Study questions on a nanobody against a tetR-type domain

The target is an HTH tetR-type domain-containing protein from Actinomycetes, and the sequence shown may be only one domain of it.

Target: MEARTESVRRPGRPGAGTPAVPGEESILQRGLEAFAELGYDRASARELARRLGVSHNFINDRYGSKAAFWRAVMDHALGPRPEDLPERDPAVDDADLLRQTIAGFYRAAADTPLIGRILVDESSRDTERLDYLYERHIVPTLQLMAPSIERLIACGRMAPVPMDVLFFAVVPPVAGMIDGPLARRLGRPEPASPRQLADTAEALATLVVNGLLATGGQKGR

Binder, a nanobody numbered straight along its chain: QVQLAESGGGLVQPGGSLRLSCSASGGNFRFLNMGWYRQAPGKQRELVASIGNFLSPDTNYADSVKGRFTISRDNVEKRVYLEMNNLKPEDTAVYYCNARRGRKDYWGQGTQVTVSS

Predicted starting complex, target first:
Amino acid sequence: MEARTESVRRPGRPGAGTPAVPGEESILQRGLEAFAELGYDRASARELARRLGVSHNFINDRYGSKAAFWRAVMDHALGPRPEDLPERDPAVDDADLLRQTIAGFYRAAADTPLIGRILVDESSRDTERLDYLYERHIVPTLQLMAPSIERLIACGRMAPVPMDVLFFAVVPPVAGMIDGPLARRLGRPEPASPRQLADTAEALATLVVNGLLATGGQKGR
Amino acid sequence: QVQLAESGGGLVQPGGSLRLSCSASGGNFRFLNMGWYRQAPGKQRELVASIGNFLSPDTNYADSVKGRFTISRDNVEKRVYLEMNNLKPEDTAVYYCNARRGRKDYWGQGTQVTVSS
Repeated sequence: MEARTESVRRPGRPGAGTPAVPGEESILQRGLEAFAELGYDRASARELARRLGVSHNFINDRYGSKAAFWRAVMDHALGPRPEDLPERDPAVDDADLLRQTIAGFYRAAADTPLIGRILVDESSRDTERLDYLYERHIVPTLQLMAPSIERLIACGRMAPVPMDVLFFAVVPPVAGMIDGPLARRLGRPEPASPRQLADTAEALATLVVNGLLATGGQKGR
Repeated sequence: QVQLAESGGGLVQPGGSLRLSCSASGGNFRFLNMGWYRQAPGKQRELVASIGNFLSPDTNYADSVKGRFTISRDNVEKRVYLEMNNLKPEDTAVYYCNARRGRKDYWGQGTQVTVSS
């Protein structure tokens, strides 16, 4: 009877020059950076290969096309689909639940600023990429808020608003979570601490929800 | 990907009633604009009734069915209904559930409604 022994490996010294192809997570992250900087059209397969540190044909061989690579990059950056959302506390007031949901979205967006840049770039282009972002990201983001919004409308605390108005009221303030030159000129500390970003997310969500609730207050007179 | 399944069709006498149901799967049902269309033999598919998403839940009806048909939806159970009353032989058709979101249309396979004595 032979017992197997597991040994703990210590990290070796990094070697000069790495012969291995970069891991897929690293490739997708570099792709995200390239698409955010250049935009889809300017990110040629050759330019992508250069930035990824791979052969000229790598994207076509591994992903089949630039479009397929772009979708893989978006899936990497956006993470799990919304059906994995955490449990909600049903005892929380709907306006408070909506505010908590929006603030949570703003905090999460601070960790993925390149997605916001790509969304802005793609939002003005009538492409299958925008269709993908709409179904994969935009609708699921609004779905987080939809049950509490539906109940607020049903009880008269909020008036119905068109989908485009809701989106442009709720989602663009996420730009306020981006740490950068404009935020610094507006007086944000650099670097902003996690607490300061959480306070910003809460403040933005409060302003948005109060604005949405103001639509219902006129009916209550 | 949205998938739609109709049920509730059948044979009914003139003046009778049927209730069609359409179940939806694939998520985000509240954001779907839903509708019922019908196609009689030799005719083009036509809108019967529509109901908007949760932010604009307005209903619309073809003139030929106003006052007789009622569309409704249940966002919790992910269903849309067509209550059909005072049925006439000219209502005989295959009835299709439709869902629309963004630039995408989704269709069910249809359910037959036959109004005949």

The structures and the effects described here are all computed: each effect reflects how a structure prediction model scores the interface, and no experiment has confirmed any of them.

Take the starting nanobody as the parent sequence and rate F54H for predicted binding: helps, hurts, or neutral? Hurts, and by a large margin. F54 sits in CDR2, where its ring rests against A146, I149 and E150 on a target helix. With H54 the model no longer settles on a placement it trusts, so no new contacts can be read. A likely reason is that histidine is smaller and more polar than phenylalanine, which suits a patch containing A146 and I149 less well. The parent sequence stays as it is.

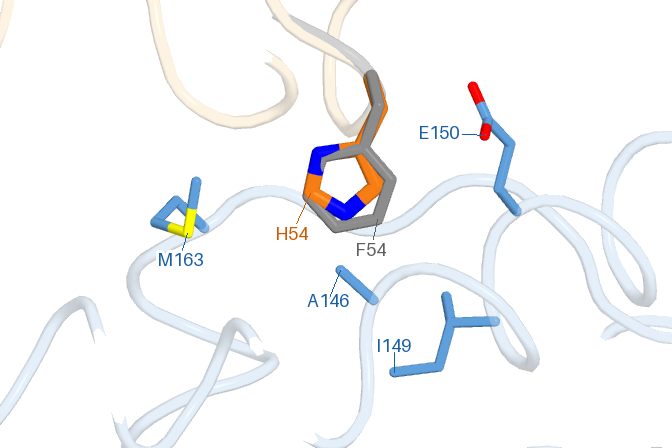
Close-up of F54H laid onto the earlier design's pose, with the old side chain gray, the new one orange and target residues A146, I149, E150 and M163 blue. Each close-up shows one of several predicted models, with close polar atoms joined by dashes; the description keeps to bonds found in a majority of the models.

Say whether N28D raises predicted binding. It doesn't; it lowers it sharply. N28 is in CDR1 and lies against V139 and Q143 of the target. Once it becomes D28, the prediction offers no dependable position for the binder. The two side chains are close in size, so the added negative charge is the obvious difference, and it may be poorly served next to the greasy V139. N28 is kept.

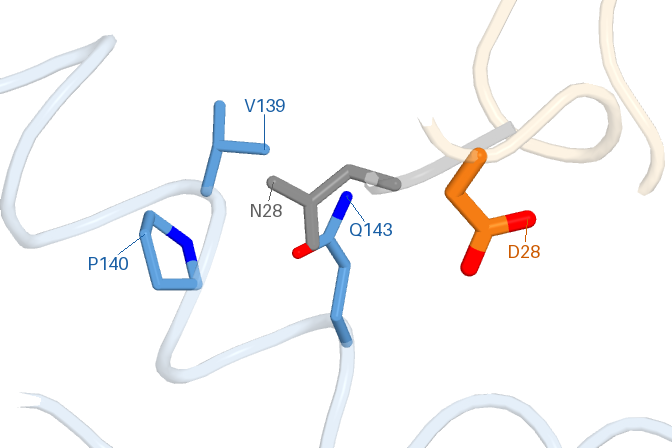
Close-up of N28D with target residues V139, Q143 and P140.

Classify the predicted effect of R30P on binding to the target as increased, decreased, or unchanged. Decreased, by a wide margin. R30, also in CDR1, touches P147 and E150 on the target and forms a salt bridge with E150. P30 has no charge to offer that acid, and the modelled complex loses its reliable arrangement. Losing the charge pairing is a plausible part of the cause, although proline can also restrict the shape of a loop. The parent sequence still has R30.

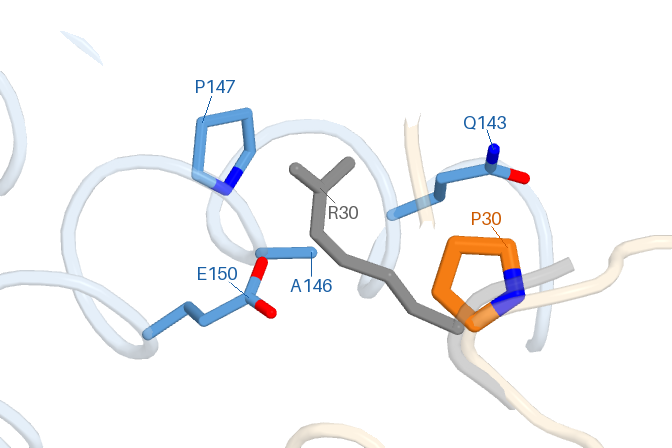
Close-up of R30P with target residues Q143, A146, P147 and E150.

Rate the pair F31Y and F54H, made together: is it predicted to help, hurt, or be neutral? It hurts, heavily. In the parent sequence, F31 in CDR1 reaches V139, L142, Q143, A146 and M163, while F54 in CDR2 covers A146, I149 and E150. With both replaced, the model cannot place the binder with any certainty. F54H is already predicted to be very harmful alone, so this result says little about F31Y. Tyrosine would bring a hydroxyl group to a mostly greasy pocket, but whether that matters here remains open. Neither change is kept.

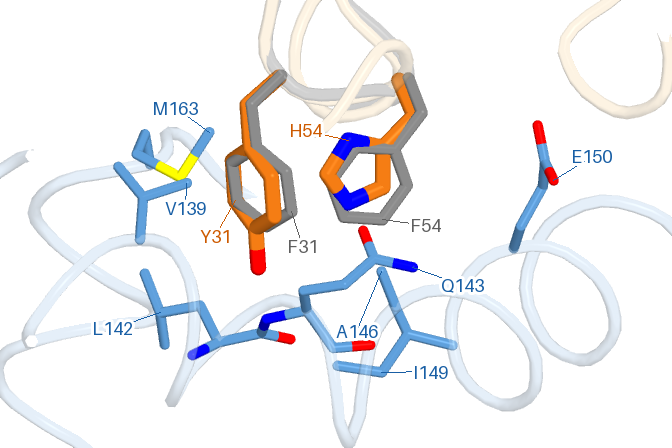
Close-up of F31Y and F54H laid onto the earlier design's pose, with target residues V139, L142, Q143, A146, I149, E150 and M163.

Say whether F54Y together with L55N raises predicted binding. It doesn't; the predicted loss is large. F54 holds its usual place against A146, I149 and E150, and its CDR2 neighbor L55 touches M163 and L166 of the target. In the variant, neither Y54 nor N55 has a position that can be relied on. Asparagine is polar where leucine meets two greasy side chains, which may count against it, but the two changes are never separated, so the blame can't be divided. The parent sequence keeps F54 and L55.

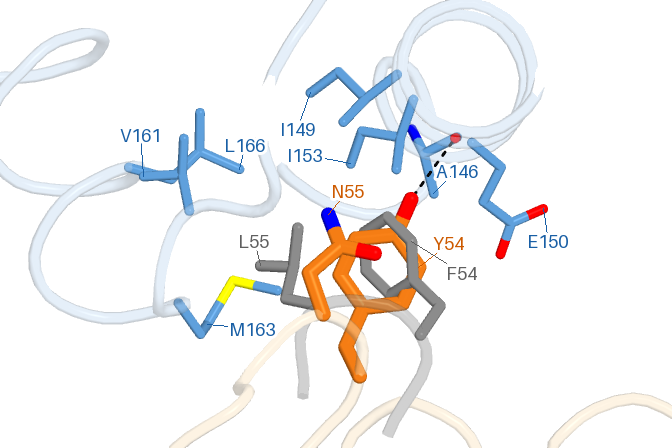
Close-up of F54Y and L55N with target residues A146, I149, E150, I153, V161, M163 and L166.

Classify the effect of F54A on predicted binding as increased, decreased, or unchanged. Decreased, again strongly. This change stands alone, so the loss belongs to position 54. The phenylalanine ring that meets A146, I149 and E150 is cut back to a single methyl group, and the prediction no longer gives a trustworthy complex. Alanine is greasy enough for the site but probably too small to fill the space the ring occupies. F54 remains.

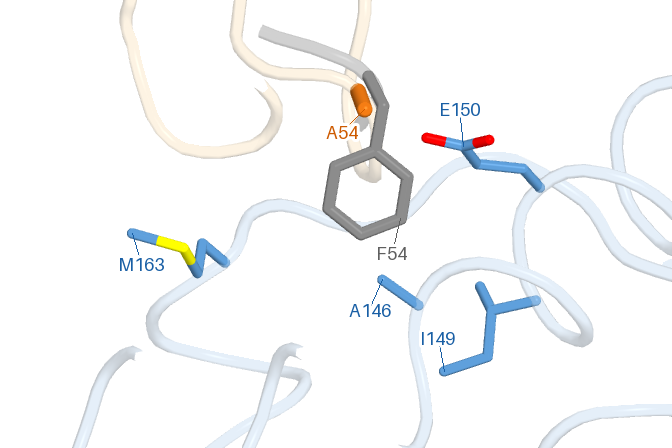
Close-up of F54A with target residues A146, I149, E150 and M163.

Rate N28Y with F31L, both in CDR1: helps, hurts, or neutral, as predicted? Helps, by a large margin. N28 touches V139 and Q143; Y28 keeps both, adds P140, and its side chain hydrogen-bonds to the backbone of P82, in a target loop. L31 covers less than F31 did: it keeps L142, Q143 and M163 but gives up V139 and A146. The larger, aromatic Y28 is therefore the likelier source of the gain, though neither change is tested alone here. Both are carried forward, and the parent sequence now has Y28 and L31.

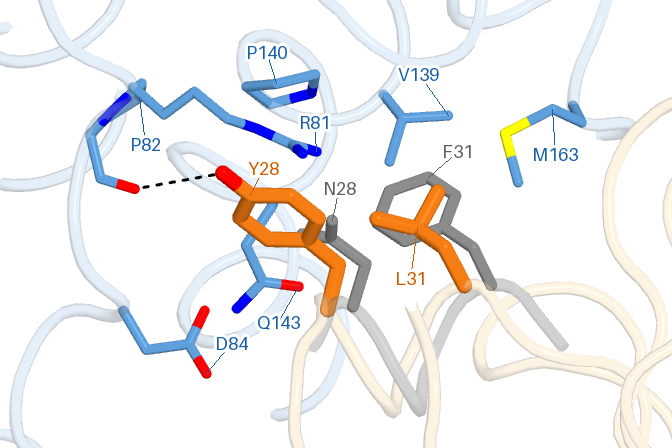
Close-up of N28Y and F31L with target residues R81, P82, D84, V139, P140, Q143 and M163.

Say whether L31G, R101K and K104T, made together, raise predicted binding. They don't; they lower it greatly. In the parent sequence, L31 touches L142, Q143 and M163. In CDR3, R101 lies against Y134 and V139 and forms a salt bridge with E135, while K104 makes only slight contact with E135. After the three changes, the model has no firm placement for the binder. Glycine has no side chain with which to replace leucine's greasy contacts, which could explain part of the loss, but the three effects can't be told apart. None is kept.

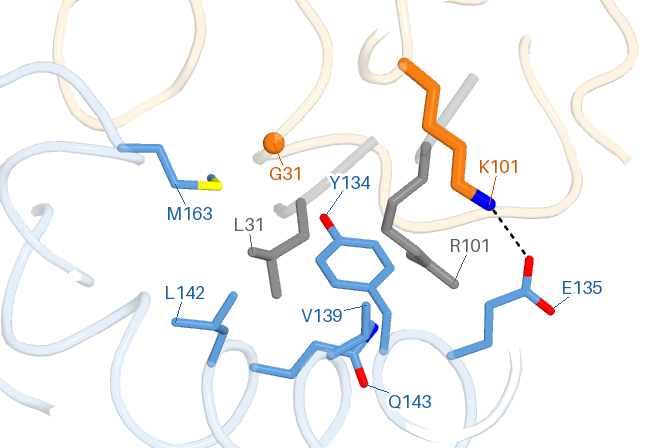
Close-up of L31G and R101K with target residues Y134, E135, V139, L142, Q143 and M163.

Classify the predicted effect of Y28H on binding as increased, decreased, or unchanged. Decreased, clearly, though less severely than in the losses so far. This time the complex can still be read. H28 stays against V139 and Q143 but loses the contact with P140 and the hydrogen bond to the backbone of P82. Histidine is a smaller ring than tyrosine, so it probably covers less of this surface. Because the change is made alone, it supports Y28 as a useful residue in its own right. Y28 stays in the parent sequence.

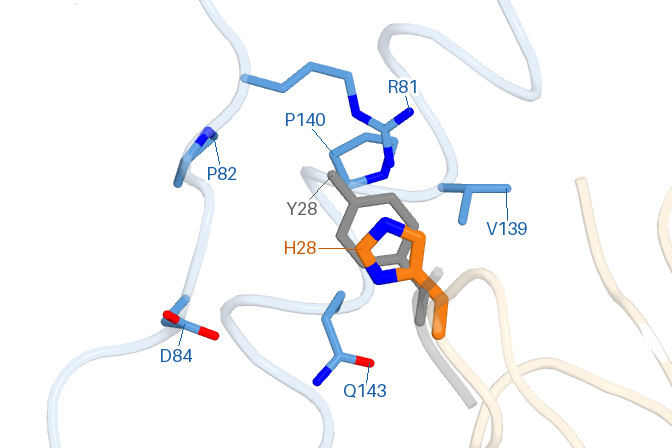
Close-up of Y28H with target residues R81, P82, D84, V139, P140 and Q143.

Rate Y28I with R101M: would the pair be expected to help, hurt, or be neutral? Hurt, and severely. I28 holds on to V139 alone, giving up P140, Q143 and the hydrogen bond to the backbone of P82. M101 still touches Y134 and V139 but can't form the salt bridge that R101 makes with E135. There are compensations: K104 picks up a salt bridge with E135, the backbone of G27 hydrogen-bonds to Q143, and N53 touches M163. They don't rescue the prediction. The lost polar contacts are a reasonable explanation, shared between the two changes in unknown proportion. Y28 and R101 are retained.

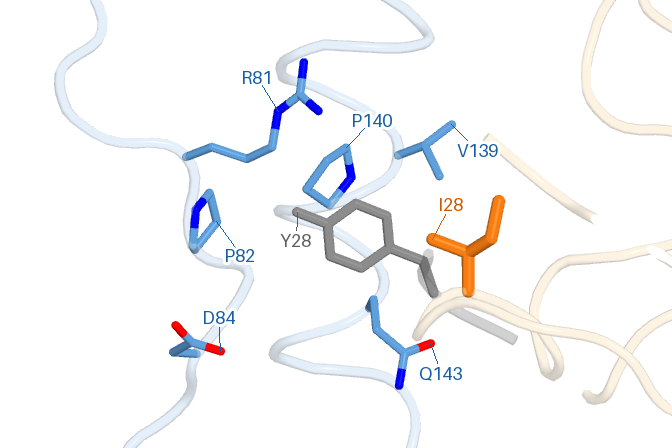
Close-up of Y28I with target residues R81, P82, D84, V139, P140 and Q143.

Say whether G102R raises predicted binding. It doesn't; it lowers it by a large amount. G102 is in CDR3 and makes only slight contact with Y134 of the target, so there is little to lose at the position itself. Even so, with R102 the model can't commit to a pose. The contacts don't explain why. One possibility is that a further positive charge sits badly between R101 and R103. G102 remains for now in the parent sequence.

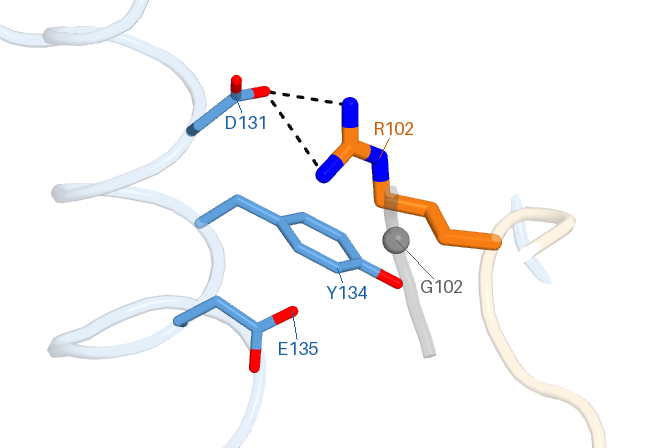
Close-up of G102R with target residues D131, Y134 and E135.

Classify the effect of F54M on predicted binding as increased, decreased, or unchanged. Decreased, by a wide margin. F54 still lies against A146, I149 and E150 in the parent sequence, and M54 leaves the model without a pose worth trusting. Methionine is greasy and fairly large, so greasiness alone doesn't seem to be enough here. The flat aromatic ring may be what the site favors, which also fits the losses with histidine, a smaller and more polar ring, and with alanine, which has none. F54 is kept once more.

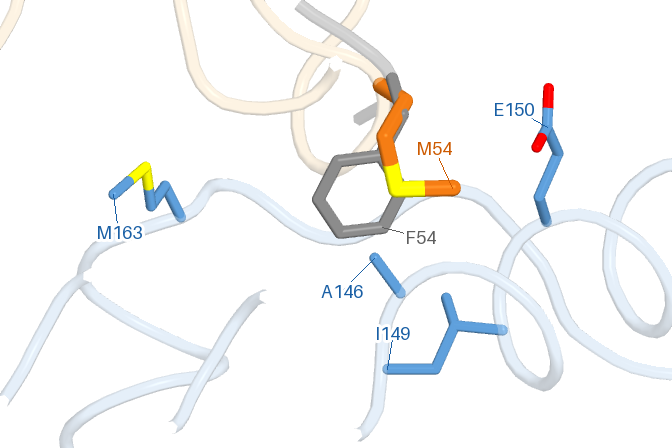
Close-up of F54M with target residues A146, I149, E150 and M163.

Rate R30Y for predicted binding: helps, hurts, or neutral? Helps, plainly. In the current parent sequence, R30 forms salt bridges with E87 and E150 and touches A146 and P147, but it also lies near R151, a like charge on the target. Y30 gives up the salt bridges and gains a broader set of contacts: L85, Q143, A146, P147 and E150, plus a hydrogen bond from its own backbone to Q143. F54 shifts slightly, gaining M163 and losing E150. The aromatic ring probably suits this mixed surface better than a charge does. Y30 is carried forward alongside Y28 and L31.

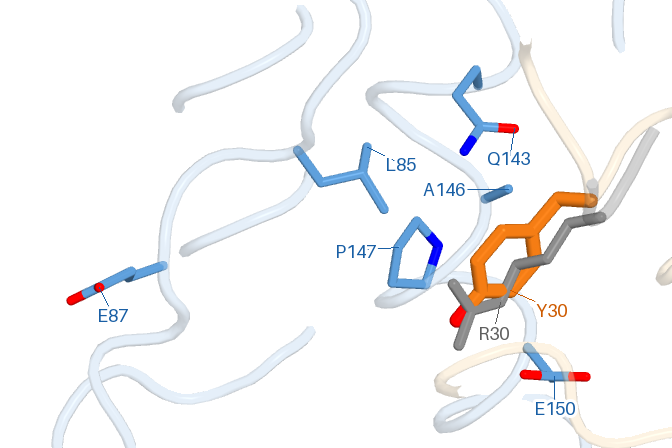
Close-up of R30Y with target residues L85, E87, Q143, A146, P147 and E150.

Say whether N53P, S56N and G102L, made together, raise predicted binding. They do, by a clear step. P53, in CDR2, has no steady contact with the target, where N53 had only a slight one with M163. N56, also in CDR2, uses its side chain to hydrogen-bond to the backbone of M163, where S56 had no steady contact. L102, in CDR3, lies against D131 and Y134, where G102 barely met Y134. Elsewhere, Y28 regains its hydrogen bond to the backbone of P82, Y30 adds one to E150, and F54 recovers E150. In exchange, L31 and F54 both lose M163, and R103 loses its salt bridge with D126. The new contacts of N56 and L102 are the likeliest contributors, but no variant separates them. All three changes join the parent sequence.

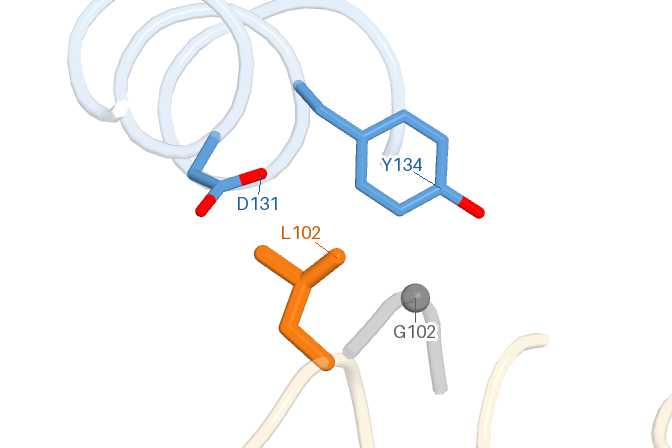
Close-up of G102L with target residues D131 and Y134.

Classify the predicted effect of Y28D, Y30R and L102V, made together, as increased, decreased, or unchanged. Decreased, and greatly. D28 forms a salt bridge with R81 of the target but keeps only V139 of the earlier contacts, losing P140, Q143 and the hydrogen bond to the backbone of P82. R30 has its salt bridge with E150 and touches P147, but the contacts with L85, Q143 and A146 are gone. V102 still meets D131 and Y134, so its contacts show no clear fault. L31 gains M163, while F54 loses E150 and K78 loses a salt bridge with D84. Two new charge pairs probably don't make up for two lost aromatic rings, though the three changes can't be judged separately. None is carried forward.

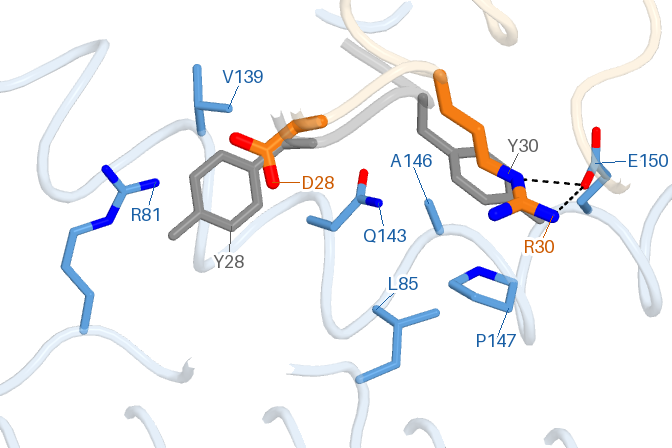
Close-up of Y28D and Y30R with target residues R81, L85, V139, Q143, A146, P147 and E150.

The best design overall is therefore the parent sequence that has N28Y, R30Y, F31L, N53P, S56N and G102L relative to the start. Its predicted binding is far better than that of the starting nanobody, and its modelled interface is a confident one.

Final binder: QVQLAESGGGLVQPGGSLRLSCSASGGYFYLLNMGWYRQAPGKQRELVASIGPFLNPDTNYADSVKGRFTISRDNVEKRVYLEMNNLKPEDTAVYYCNARRLRKDYWGQGTQVTVSS

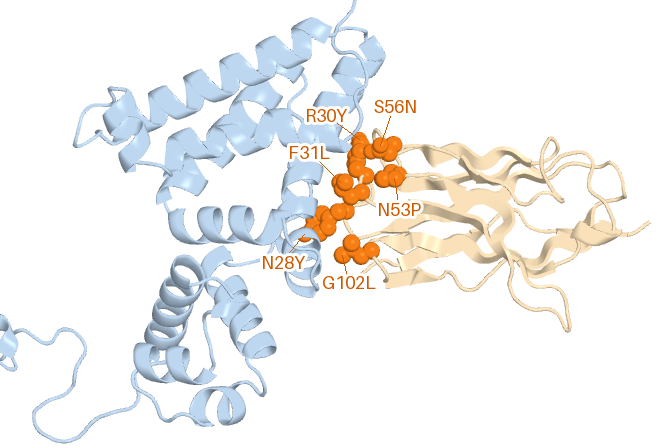
The whole final complex, with the target pale blue, the binder pale orange, and the side chains that differ from the start shown as orange spheres.

What does this target want from a binder? The predictions favor a greasy, aromatic surface laid along the target helix that runs from V139 to E150, with polar contacts around its edges.

Position 54 gives the firmest lesson. It calls for phenylalanine against A146, I149 and E150: histidine, alanine and methionine are each predicted to be very damaging alone. Tyrosine is seen only together with L55N, so it isn't settled. L55 itself offers a greasy side chain to P162, M163 and L166, and keeping it is the cautious choice.

In CDR1, positions 28 and 30 both favor tyrosine. Y28 combines contacts with V139, P140 and Q143 and a hydrogen bond to the backbone of P82. Histidine is predicted to be worse there, and isoleucine and aspartate do badly in combinations; aspartate is also harmful alone in the starting design. Y30 is predicted to improve on arginine, while proline is strongly disfavored in the starting design. Leucine works at position 31 in the best design, but it never appears without Y28 beside it, so its own merit is unknown.

In CDR3, R101 pairs with E135 and R103 with D131, so positive charge facing these acids looks worth keeping, although R101 is changed only in company and R103 never. Position 102 accepts leucine but not, as predicted, arginine. Asparagine at position 56 offers a useful hydrogen bond to the backbone of M163, with its share of the gain still uncertain.

What the predictions advise against is shrinking or replacing the ring at position 54, giving up the tyrosines at 28 and 30 for charged side chains, and assuming that a new salt bridge will pay for lost aromatic contact.